# An antibody Fv against a Devosiaceae surface antigen domain

## The starting design

The target was a surface antigen domain-containing protein from Devosiaceae, possibly a single domain of it. Every structure and binding effect described here was predicted by computation, and none was measured.

Target: MVVQPMVPTSAQTVQTARLTTSIANGFVDPAALSLMSAKDSTEANSAQFYALQFGRPGAPRQWAGDKGTTGSVSVGPYVRVNNLDCRDFTHTVKIGGTDYVRKGTACREQNGNWNVVQGAA

Starting Fv: VH: QVQLQQPGAELVKPGASVKMSCKASGYTLTSDIITWVKQRPGQGLEWIGDILAVLGKTNYNEKFKSKATLTVDTSSSTAYMQLRSLTSEDSAVYYCARNNILEPLRGKFKIYWGQGTSVTVSS VL: DIVLTQSPVSLAVSLGQRATISCRASESVDTDYGTELYWYQQKPGQAPKLLIYRASKLASGIPARFSGSGSRTDFTLTIHPVEADDVATYYCQQSLSSPLTFGGGTKLEIK

Structure prediction before any mutation:
């Protein structure tokens, strides 16, 4: 997957941001996290980062994990506040016919890291 | 309506430090950026830096990086700026301003300003 | 740093007429998804007040007689019709890159 930064940054900065953006940091319902395999988490992490970095409203990023677990990440439009780029997100994980939904708002720092700044507890 | 309360004036000696507050009344600072701006008498505006309240993450103008320190105490809904090694060039009005990140996502863009703290550095 | 140059430094305009204030950026302040140019009004002894965001969008609670236009490096704030309450200094500001910078200001007076 080719990662394109929304702000001019080095390839090292984008790679660091990808590695530090984790679904455990408020992007996925904790109840779903406790049930997800390593493969589920890897696919979810990739989908979350890609959706935040390159996603368009109305074009959710889908992922598939183990044993029929799937997920979907949708994002809202970018809004800049000072020189932070922010957007709403929804990450839905489906495990065994149950949907686990996490909604929030995340902002990208100048170093490329995405942080949740508001989310459902 | 959100209001930012700043102390009105500070008279300080050269070489000292001053720590000024920016208190949000009736509101908890979470998804807010607090921006600090300097204005010398009869002059324009300079951006000092900002702080993302929920994360405590700062972004500084390099010109001020050795002069200013920005912090937030979320339990008191108060942002702080400390200026150190004061000289006469630091005599100015210092404003804090608040941007809520969520309001622009709802199609609103409004900035709330404090009334400013007038710092006078006098020997 | 992106330098913002405002012109004129001051102007006097009759009530009911049009005031036009220019801001030129030393480099483009556009992104792929918008323009990061803002206009503020500041009256003596008061904090700045946001008028226009993203070059042309009216901030909440600002009357429609204020408008902004432009892209890339050349921007204009227009006030029409000018009212007595508009006596102030006007600043442009960019948020494309750190440090955030302001123009030098334009003082508006009633003729």
């Amino acid at each position: 997957m080719v990662v394109q930064p929304m702000v001019p940054t080095s390839a090292q900065t984008v790679q660091t941001a990808r590695l530090t953006t984790s679904i455990a940091n408020g992007f996925v319902d904790p109840a779903a996290l406790s049930l997800m395999s390593a493969k589920d988490s890897t696919e979810a992490n990739s989908a979350q980062f890609y959706a935040l970095q390159f996603g368009r409203p109305g074009a959710p990023r889908q992922w598939a994990g183990d044993k029929g677990t799937t997920g979907s990440v949708s994002v809202g439009p970018y809004v800049r506040v000072n020189n932070l780029d922010c957007r709403d997100f929804t990450h839905t994980v489906k495990i065994g016919g149950t949907d686990y939904v996490r909604k929030g708002t995340a902002c990208r720092e100048q170093n490329g890291n995405w942080n949740v700044v508001q989310g459902a507890a | 309506q959100v209001q930012l309360q700043q102390p009105g004036a500070e008279l300080v000696k050269p070489g000292a430090s001053v720590k000024m507050s920016c208190k949000a009344s009736g509101y908890t600072l979470t998804s807010d950026i607090i921006t600090w701006v300097k204005q010398r008498p009869g002059q324009g505006l300079e951006w000092i830096g900002d702080i993302l309240a929920v994360l405590g993450k700062t972004n500084y103008n390099e010109k001020f990086k050795s002069k200013a320190t920005l912090t937030v105490d979320t339990s008191s809904s108060t942002a702080y700026m400390q200026l150190r090694s004061l000289t006469s060039e630091d005599s100015a009005v210092y404003y804090c301003a608040r941007n809520n990140i969520l309001e622009p996502l709802r199609g609103k863009f409004k900035i709330y300003w404090g009334q400013g703290t007038s710092v006078t550095v006098s020997s | 740093d992106i330098v913002l140059t405002q012109s004129p430094v001051s102007l006097a305009v009759s009530l009911g007429q049009r005031a036009t204030i220019s801001c030129r950026a030393s480099e483009s302040v556009d992104t792929d998804y918008g323009t990061e140019l803002y206009w503020y009004q500041q009256k003596p002894g008061q904090a700045p007040k946001l008028l226009i965001y993203r070059a042309s969008k009216l901030a909440s609670g600002i009357p429609a007689r204020f408008s902004g236009s432009g892209s890339r490096t050349d921007f204009t704030l227009t006030i029409h019709p000018v009212e007595a309450d508009d006596v102030a200094t006007y600043y442009c500001q960019q948020s494309l890159s750190s440090p955030l910078t302001f123009g030098g200001g334009t003082k508006l007076e009633i003729k």

Heavy-chain residues carry the prefix H:, light-chain residues carry L:, and unprefixed residues belong to the target. Numbering is sequential along each chain and follows no antibody scheme.

The starting Fv sat across several target strands and the loop holding Asn82 and Asn83. From CDR-H3, H:Ile101 lay against Val81, Cys86, Cys107 and Val117, while H:Pro104 and H:Leu105 covered Val79. H:Thr35 and H:Asp50 hydrogen-bonded to Asn82, and salt bridges joined H:Lys57 to Glu109 and H:Arg106 to Asp88. CDR-L1 met Tyr78, Arg80 and Asp85, and the CDR-L3 backbone hydrogen-bonded to Arg80.

Each design added one mutation to the parent sequence, meaning the best design up to that point.

## CDR-H2, CDR-L3 and CDR-L2

The H:p.Val54Ile design was set against the parent sequence, and its predicted binding was indistinguishable. In CDR-H2, valine and isoleucine both rested on Val117, while elsewhere H:Pro104 lost touch with Val79. The extra methylene found no new partner, and valine was kept.

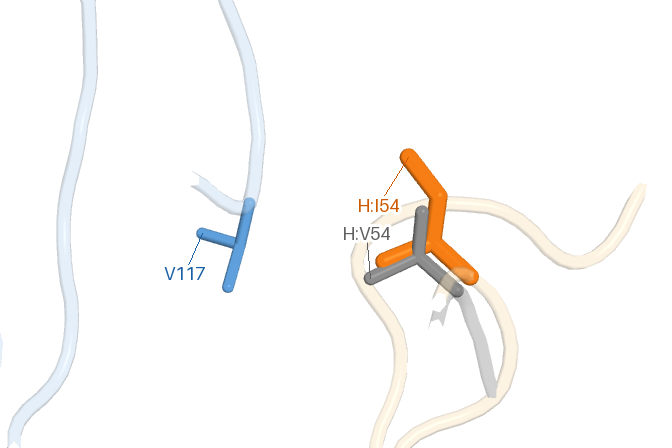
Close-up of H:p.Val54Ile beside target Val117, with the old side chain in gray, the new one in orange and the target in blue. Here and below, any dashes link polar atoms that lie close in one sampled model; some don't hold up in repeat predictions, and the text doesn't count them.

The L:p.Leu96Ser design, modelled in complex with the target, appeared to be a stronger binder and became the parent sequence. This CDR-L3 position bonded to Arg80 through its backbone both before and after, so the leucine side chain had made no evident contribution. Neighbouring L:Ser95 gained a backbone hydrogen bond to Asn83, and H:Lys57 came against Asn115. A small polar residue may have let the loop settle more comfortably.

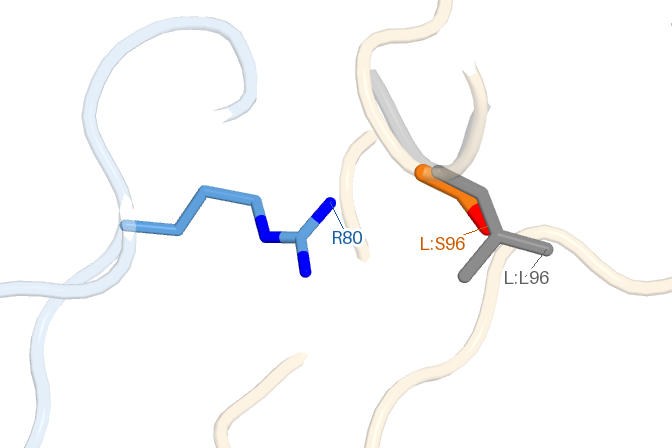
Close-up of L:p.Leu96Ser with target Arg80.

Logged against the new parent sequence, L:p.Lys57Asn came out equivalent in predicted binding and was not retained. Neither residue at this CDR-L2 position made lasting contact with the target, which probably explains why the charge mattered little. A hydrogen bond from H:Asn59 to Asn83 appeared elsewhere without shifting the result.

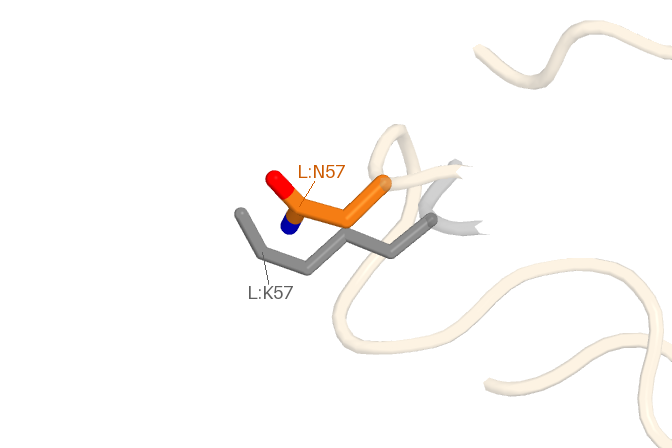
Close-up of L:p.Lys57Asn, with no target residue near enough to be drawn.

## The light chain around Arg80, Asn82 and Asn83

Incorporating L:p.Ser98Tyr was predicted to reduce affinity sharply. In the parent sequence, this CDR-L3 serine hydrogen-bonded to Gln110. Tyrosine gave up that bond and leaned on Asn83 instead. Its hydroxyl sits much farther from the backbone, and the bulky ring was probably a poor fit for this polar corner. Serine stayed.

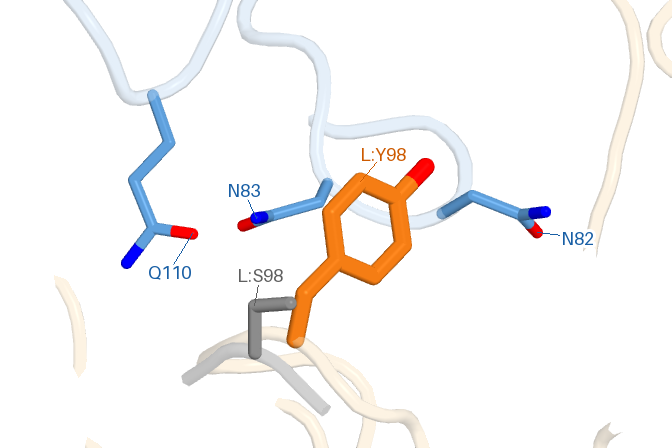
Close-up of L:p.Ser98Tyr with target Asn82, Asn83 and Gln110.

Compared with the parent sequence, L:p.Glu36Leu showed inferior computed binding and was dropped. Both side chains lay against Arg80 from CDR-L1, but with leucine the hydrogen bond from L:Arg54 to the Arg80 backbone disappeared. Although no salt bridge was seen, the glutamate's negative charge may have helped to accommodate these two arginines.

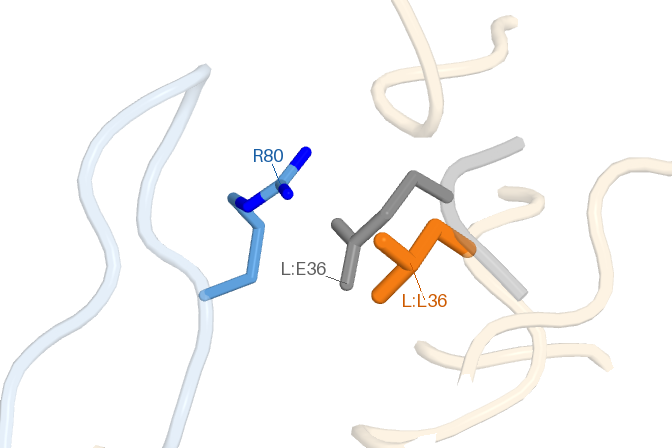
Close-up of L:p.Glu36Leu with target Arg80.

In the modelled complex, L:p.Ser95Arg looked a much weaker binder. The CDR-L3 serine had nestled against Asn82 and made backbone hydrogen bonds to Arg80 and Asn83. Arginine kept the Arg80 bond and added one to Asn82, but lost the Asn83 bond and the close fit against Asn82. H:Ile33 also left Leu84 and H:Asn99 left Val81, though H:Ile101 picked up Val117. A long cation near Arg80 probably disturbed the seating of both chains, and the design was discarded.

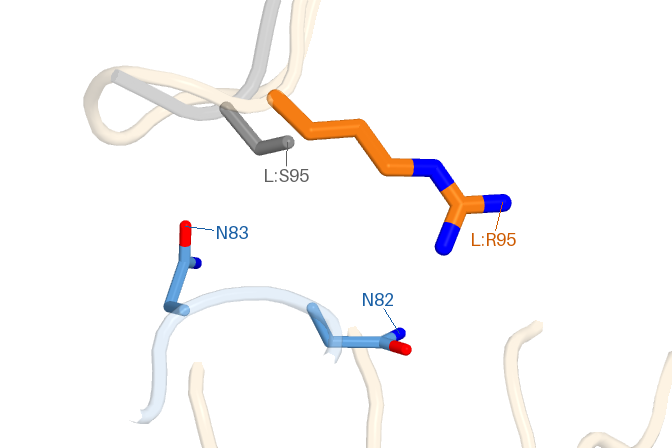
Close-up of L:p.Ser95Arg with target Asn82 and Asn83.

The entry for L:p.Leu100Pro read far worse than the parent sequence in predicted binding. Leucine had supported Asn82 from CDR-L3, whereas proline only grazed Asn83. H:Asp50 lost its hydrogen bond to Asn82, and the H:Ile33 contact with Leu84 and the H:Asn99 contact with Val81 went too. A new bond from H:Asn99 to Asn82 and contact between H:Ile101 and Val117 did not compensate. The short, rigid proline likely left the pocket around Asn82 incomplete, so leucine remained.

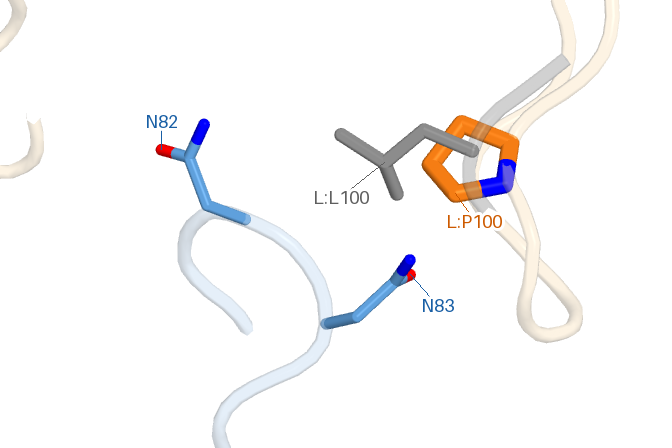
Close-up of L:p.Leu100Pro with target Asn82 and Asn83.

## The flanks at Asn115 and Tyr78

Introducing H:p.Leu55Ile was expected to lower affinity, and it was not carried forward. Either isomer touched Asn115 from CDR-H2, but with isoleucine H:Lys57 came away from Asn115 and H:Ile33 from Val81. Isoleucine branches closer to the backbone, which may have shifted the loop enough to loosen these other contacts.

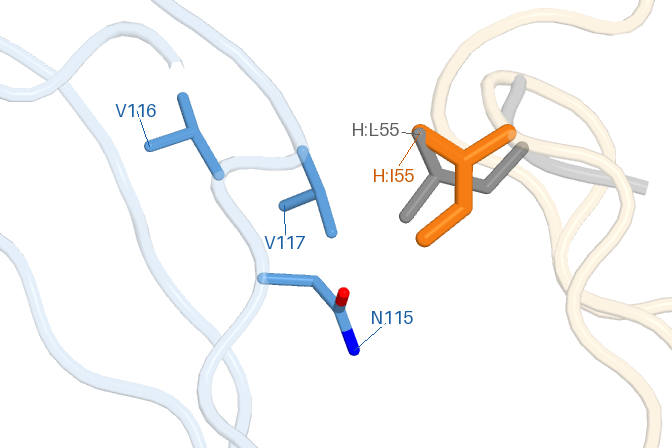
Close-up of H:p.Leu55Ile with target Asn115, Val116 and Val117.

When L:p.Tyr33Met was set against the parent sequence, their predicted binding could not be told apart. The CDR-L1 tyrosine had rested on Tyr78, and methionine reached both Tyr78 and Asp85. A long, flexible side chain apparently covered this surface about as well as a ring. Tyrosine was retained.

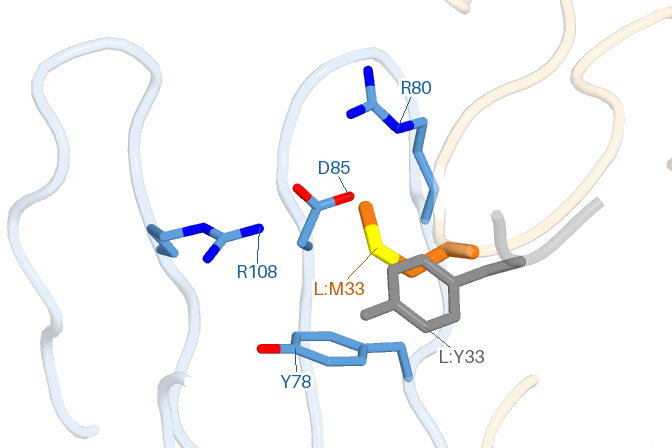
Close-up of L:p.Tyr33Met with target Tyr78, Arg80, Asp85 and Arg108.

## Along the stretch from Val79 to Asn83

Modelled on the target, H:p.Pro104Val appeared to bind more strongly, and it became the parent sequence. The CDR-H3 proline had touched Val79 and Val81, whereas valine touched only Val81. Around it, H:Ile101 gained Val117 and H:Leu105 gained Cys86 and Arg87. Meanwhile H:Ser31 lost a hydrogen bond to Gln118, H:Ile33 left Leu84 and H:Asn99 left Val81. With changes in both directions the cause was uncertain, but releasing proline's backbone constraint may have seated the hydrophobic loop tip better.

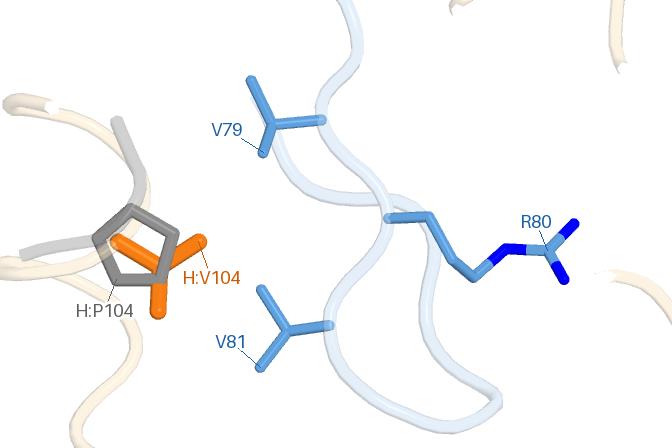
Close-up of H:p.Pro104Val with target Val79, Arg80 and Val81.

Against that parent sequence, L:p.Gly34Ser was logged as better in predicted binding and was carried forward. The CDR-L1 glycine had no persistent contact, and serine merely brushed Arg80. The larger change was next door, where L:Tyr33 spread onto Val79 and Arg80 and hydrogen-bonded to Asp85. H:Leu105 lost Cys86 and L:Leu100 lost Asn83. Serine allows fewer backbone conformations than glycine, so it may have steadied the loop with the tyrosine well placed.

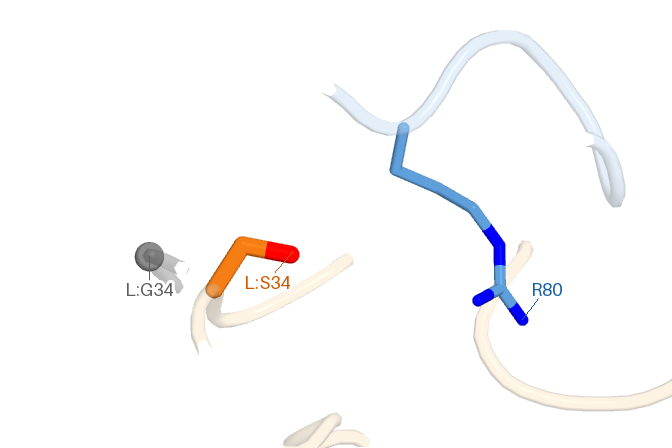
Close-up of L:p.Gly34Ser with target Arg80.

Incorporating H:p.Asn59Ser left the predicted affinity about the same. The CDR-H2 asparagine had only skimmed Asn83, and serine hydrogen-bonded to it, but L:Ser95 lost its own backbone bond to that residue. H:Ile33 gained Leu84 and H:Leu52 gained Val117. Asn83 seemed to have traded partners with no net benefit, and the parent sequence stood.

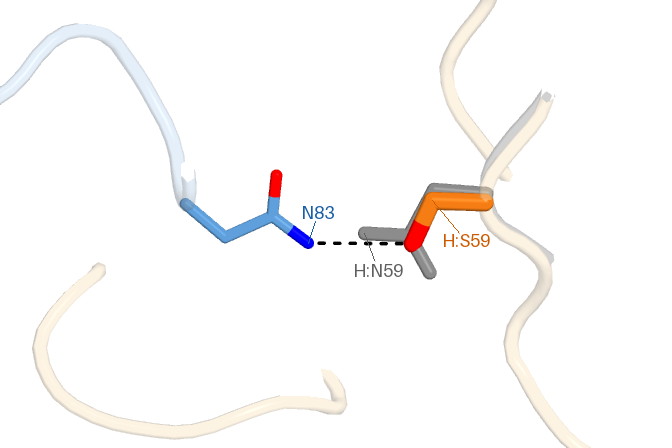
Close-up of H:p.Asn59Ser with target Asn83.

## CDR-L1 facing Arg80 and Asp85

The L:p.Glu36Tyr design was inferior to the parent sequence in computed binding and was set aside. Tyrosine lay against Arg80, as glutamate had. Across the interface, H:Ile33 and H:Asn99 shifted from Asn82 to Leu84 and Val81 respectively, costing a hydrogen bond, while H:Val104 gained Val79 and H:Ile101 lost Val117. Leucine and tyrosine had now both preserved the Arg80 contact yet fared worse, suggesting that the acidic group was what suited this position.

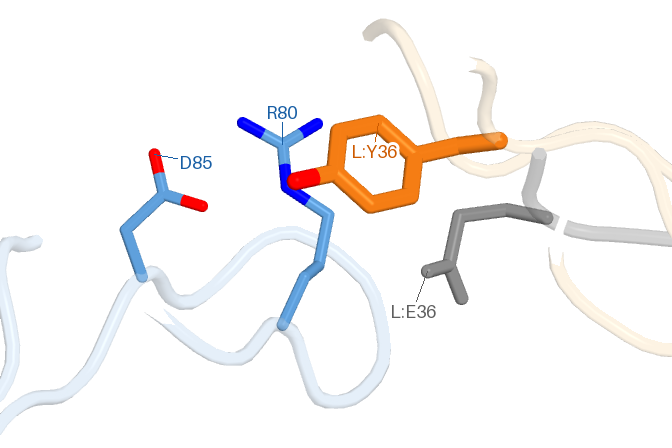
Close-up of L:p.Glu36Tyr with target Arg80 and Asp85.

The L:p.Tyr33Gly design, modelled with the target, seemed a weaker binder and was not kept. In this parent sequence the tyrosine covered Tyr78, Val79, Arg80 and Asp85 and hydrogen-bonded to Asp85. Glycine held none of these contacts. L:Ser95 also lost its bond to Asn83, although L:Leu100 now touched that residue. Since methionine had been tolerated in an earlier parent sequence, the position appeared to need bulk more than aromaticity itself.

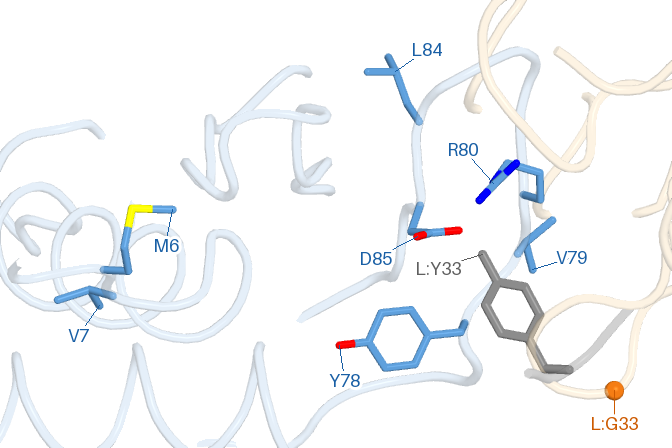
Close-up of L:p.Tyr33Gly with target Met6, Val7, Tyr78, Val79, Arg80, Leu84 and Asp85.

## CDR-H3 between Val79 and Thr105

Predicted binding for H:p.Leu105His was entered as worse than for the parent sequence. Leucine had rested on Val79 and Arg87. Histidine kept those and also reached Cys86, Asp88 and Thr105, while L:Ser95 lost its backbone bond to Asn83. The wider footprint brought no advantage, perhaps because a flat ring fitted the site less well than a branched aliphatic group. Leucine stayed.

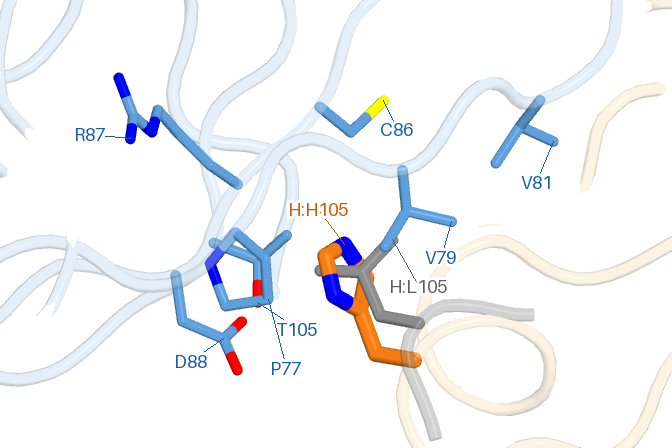
Close-up of H:p.Leu105His with target Pro77, Val79, Val81, Cys86, Arg87, Asp88 and Thr105.

Substituting H:p.Leu105Phe was predicted to reduce affinity, and it too was dropped. Phenylalanine spread from leucine's Val79 and Arg87 onto the same additional residues as histidine. The bond from L:Ser95 to Asn83 was again lost, while L:Leu100 gained contact there. With a polar and a nonpolar ring behaving alike, shape was a likelier explanation than polarity.

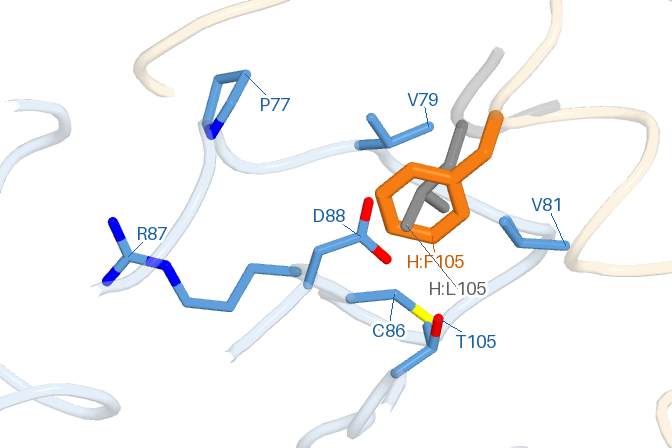
Close-up of H:p.Leu105Phe with target Pro77, Val79, Val81, Cys86, Arg87, Asp88 and Thr105.

## What the target wanted from a binder

The best design overall combined L:p.Leu96Ser, H:p.Pro104Val and L:p.Gly34Ser. Its predicted binding was far better than that of the starting design, and its interface was modelled with confidence.

Final Fv: VH: QVQLQQPGAELVKPGASVKMSCKASGYTLTSDIITWVKQRPGQGLEWIGDILAVLGKTNYNEKFKSKATLTVDTSSSTAYMQLRSLTSEDSAVYYCARNNILEVLRGKFKIYWGQGTSVTVSS VL: DIVLTQSPVSLAVSLGQRATISCRASESVDTDYSTELYWYQQKPGQAPKLLIYRASKLASGIPARFSGSGSRTDFTLTIHPVEADDVATYYCQQSSSSPLTFGGGTKLEIK

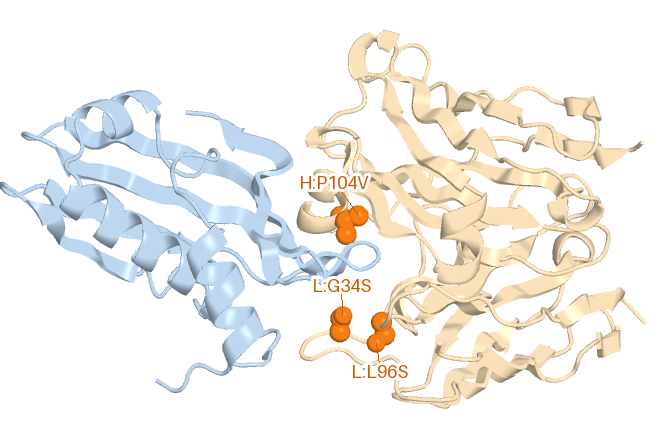
The whole final complex, with the target in pale blue, the binder in pale orange and the side chains that differ from the start as orange spheres.

The predictions favored aliphatic side chains from CDR-H3 over the target's strands, with valine at H:104 on Val81 and leucine at H:105 on Val79 and Arg87. H:Ile101 covered Val81, Cys86, Cys107 and Val117, though it was never varied. In CDR-H2, leucine was preferred to isoleucine at H:55 beside Asn115, while H:54 accepted valine or isoleucine against Val117.

Asn82 was held by hydrogen bonds from H:Thr35, H:Asp50 and H:Asn99, all untested by mutation. Around this loop, the predictions favored small serines at L:95 and L:98 and leucine at L:100. Near Arg80 they favored glutamate at L:36, serines at L:34 and L:96, and a substantial side chain such as tyrosine at L:33 to cover Tyr78 and Asp85.

The predictions disfavored bulk at L:95 or L:98 and proline at L:100 most strongly, followed by rings at H:105, loss of the acid at L:36 and loss of the side chain at L:33. Extra contacts at a mutated position did not reliably improve predicted binding. The retained mutations all added little direct contact themselves and seemed to work by helping neighbouring residues sit better on the target.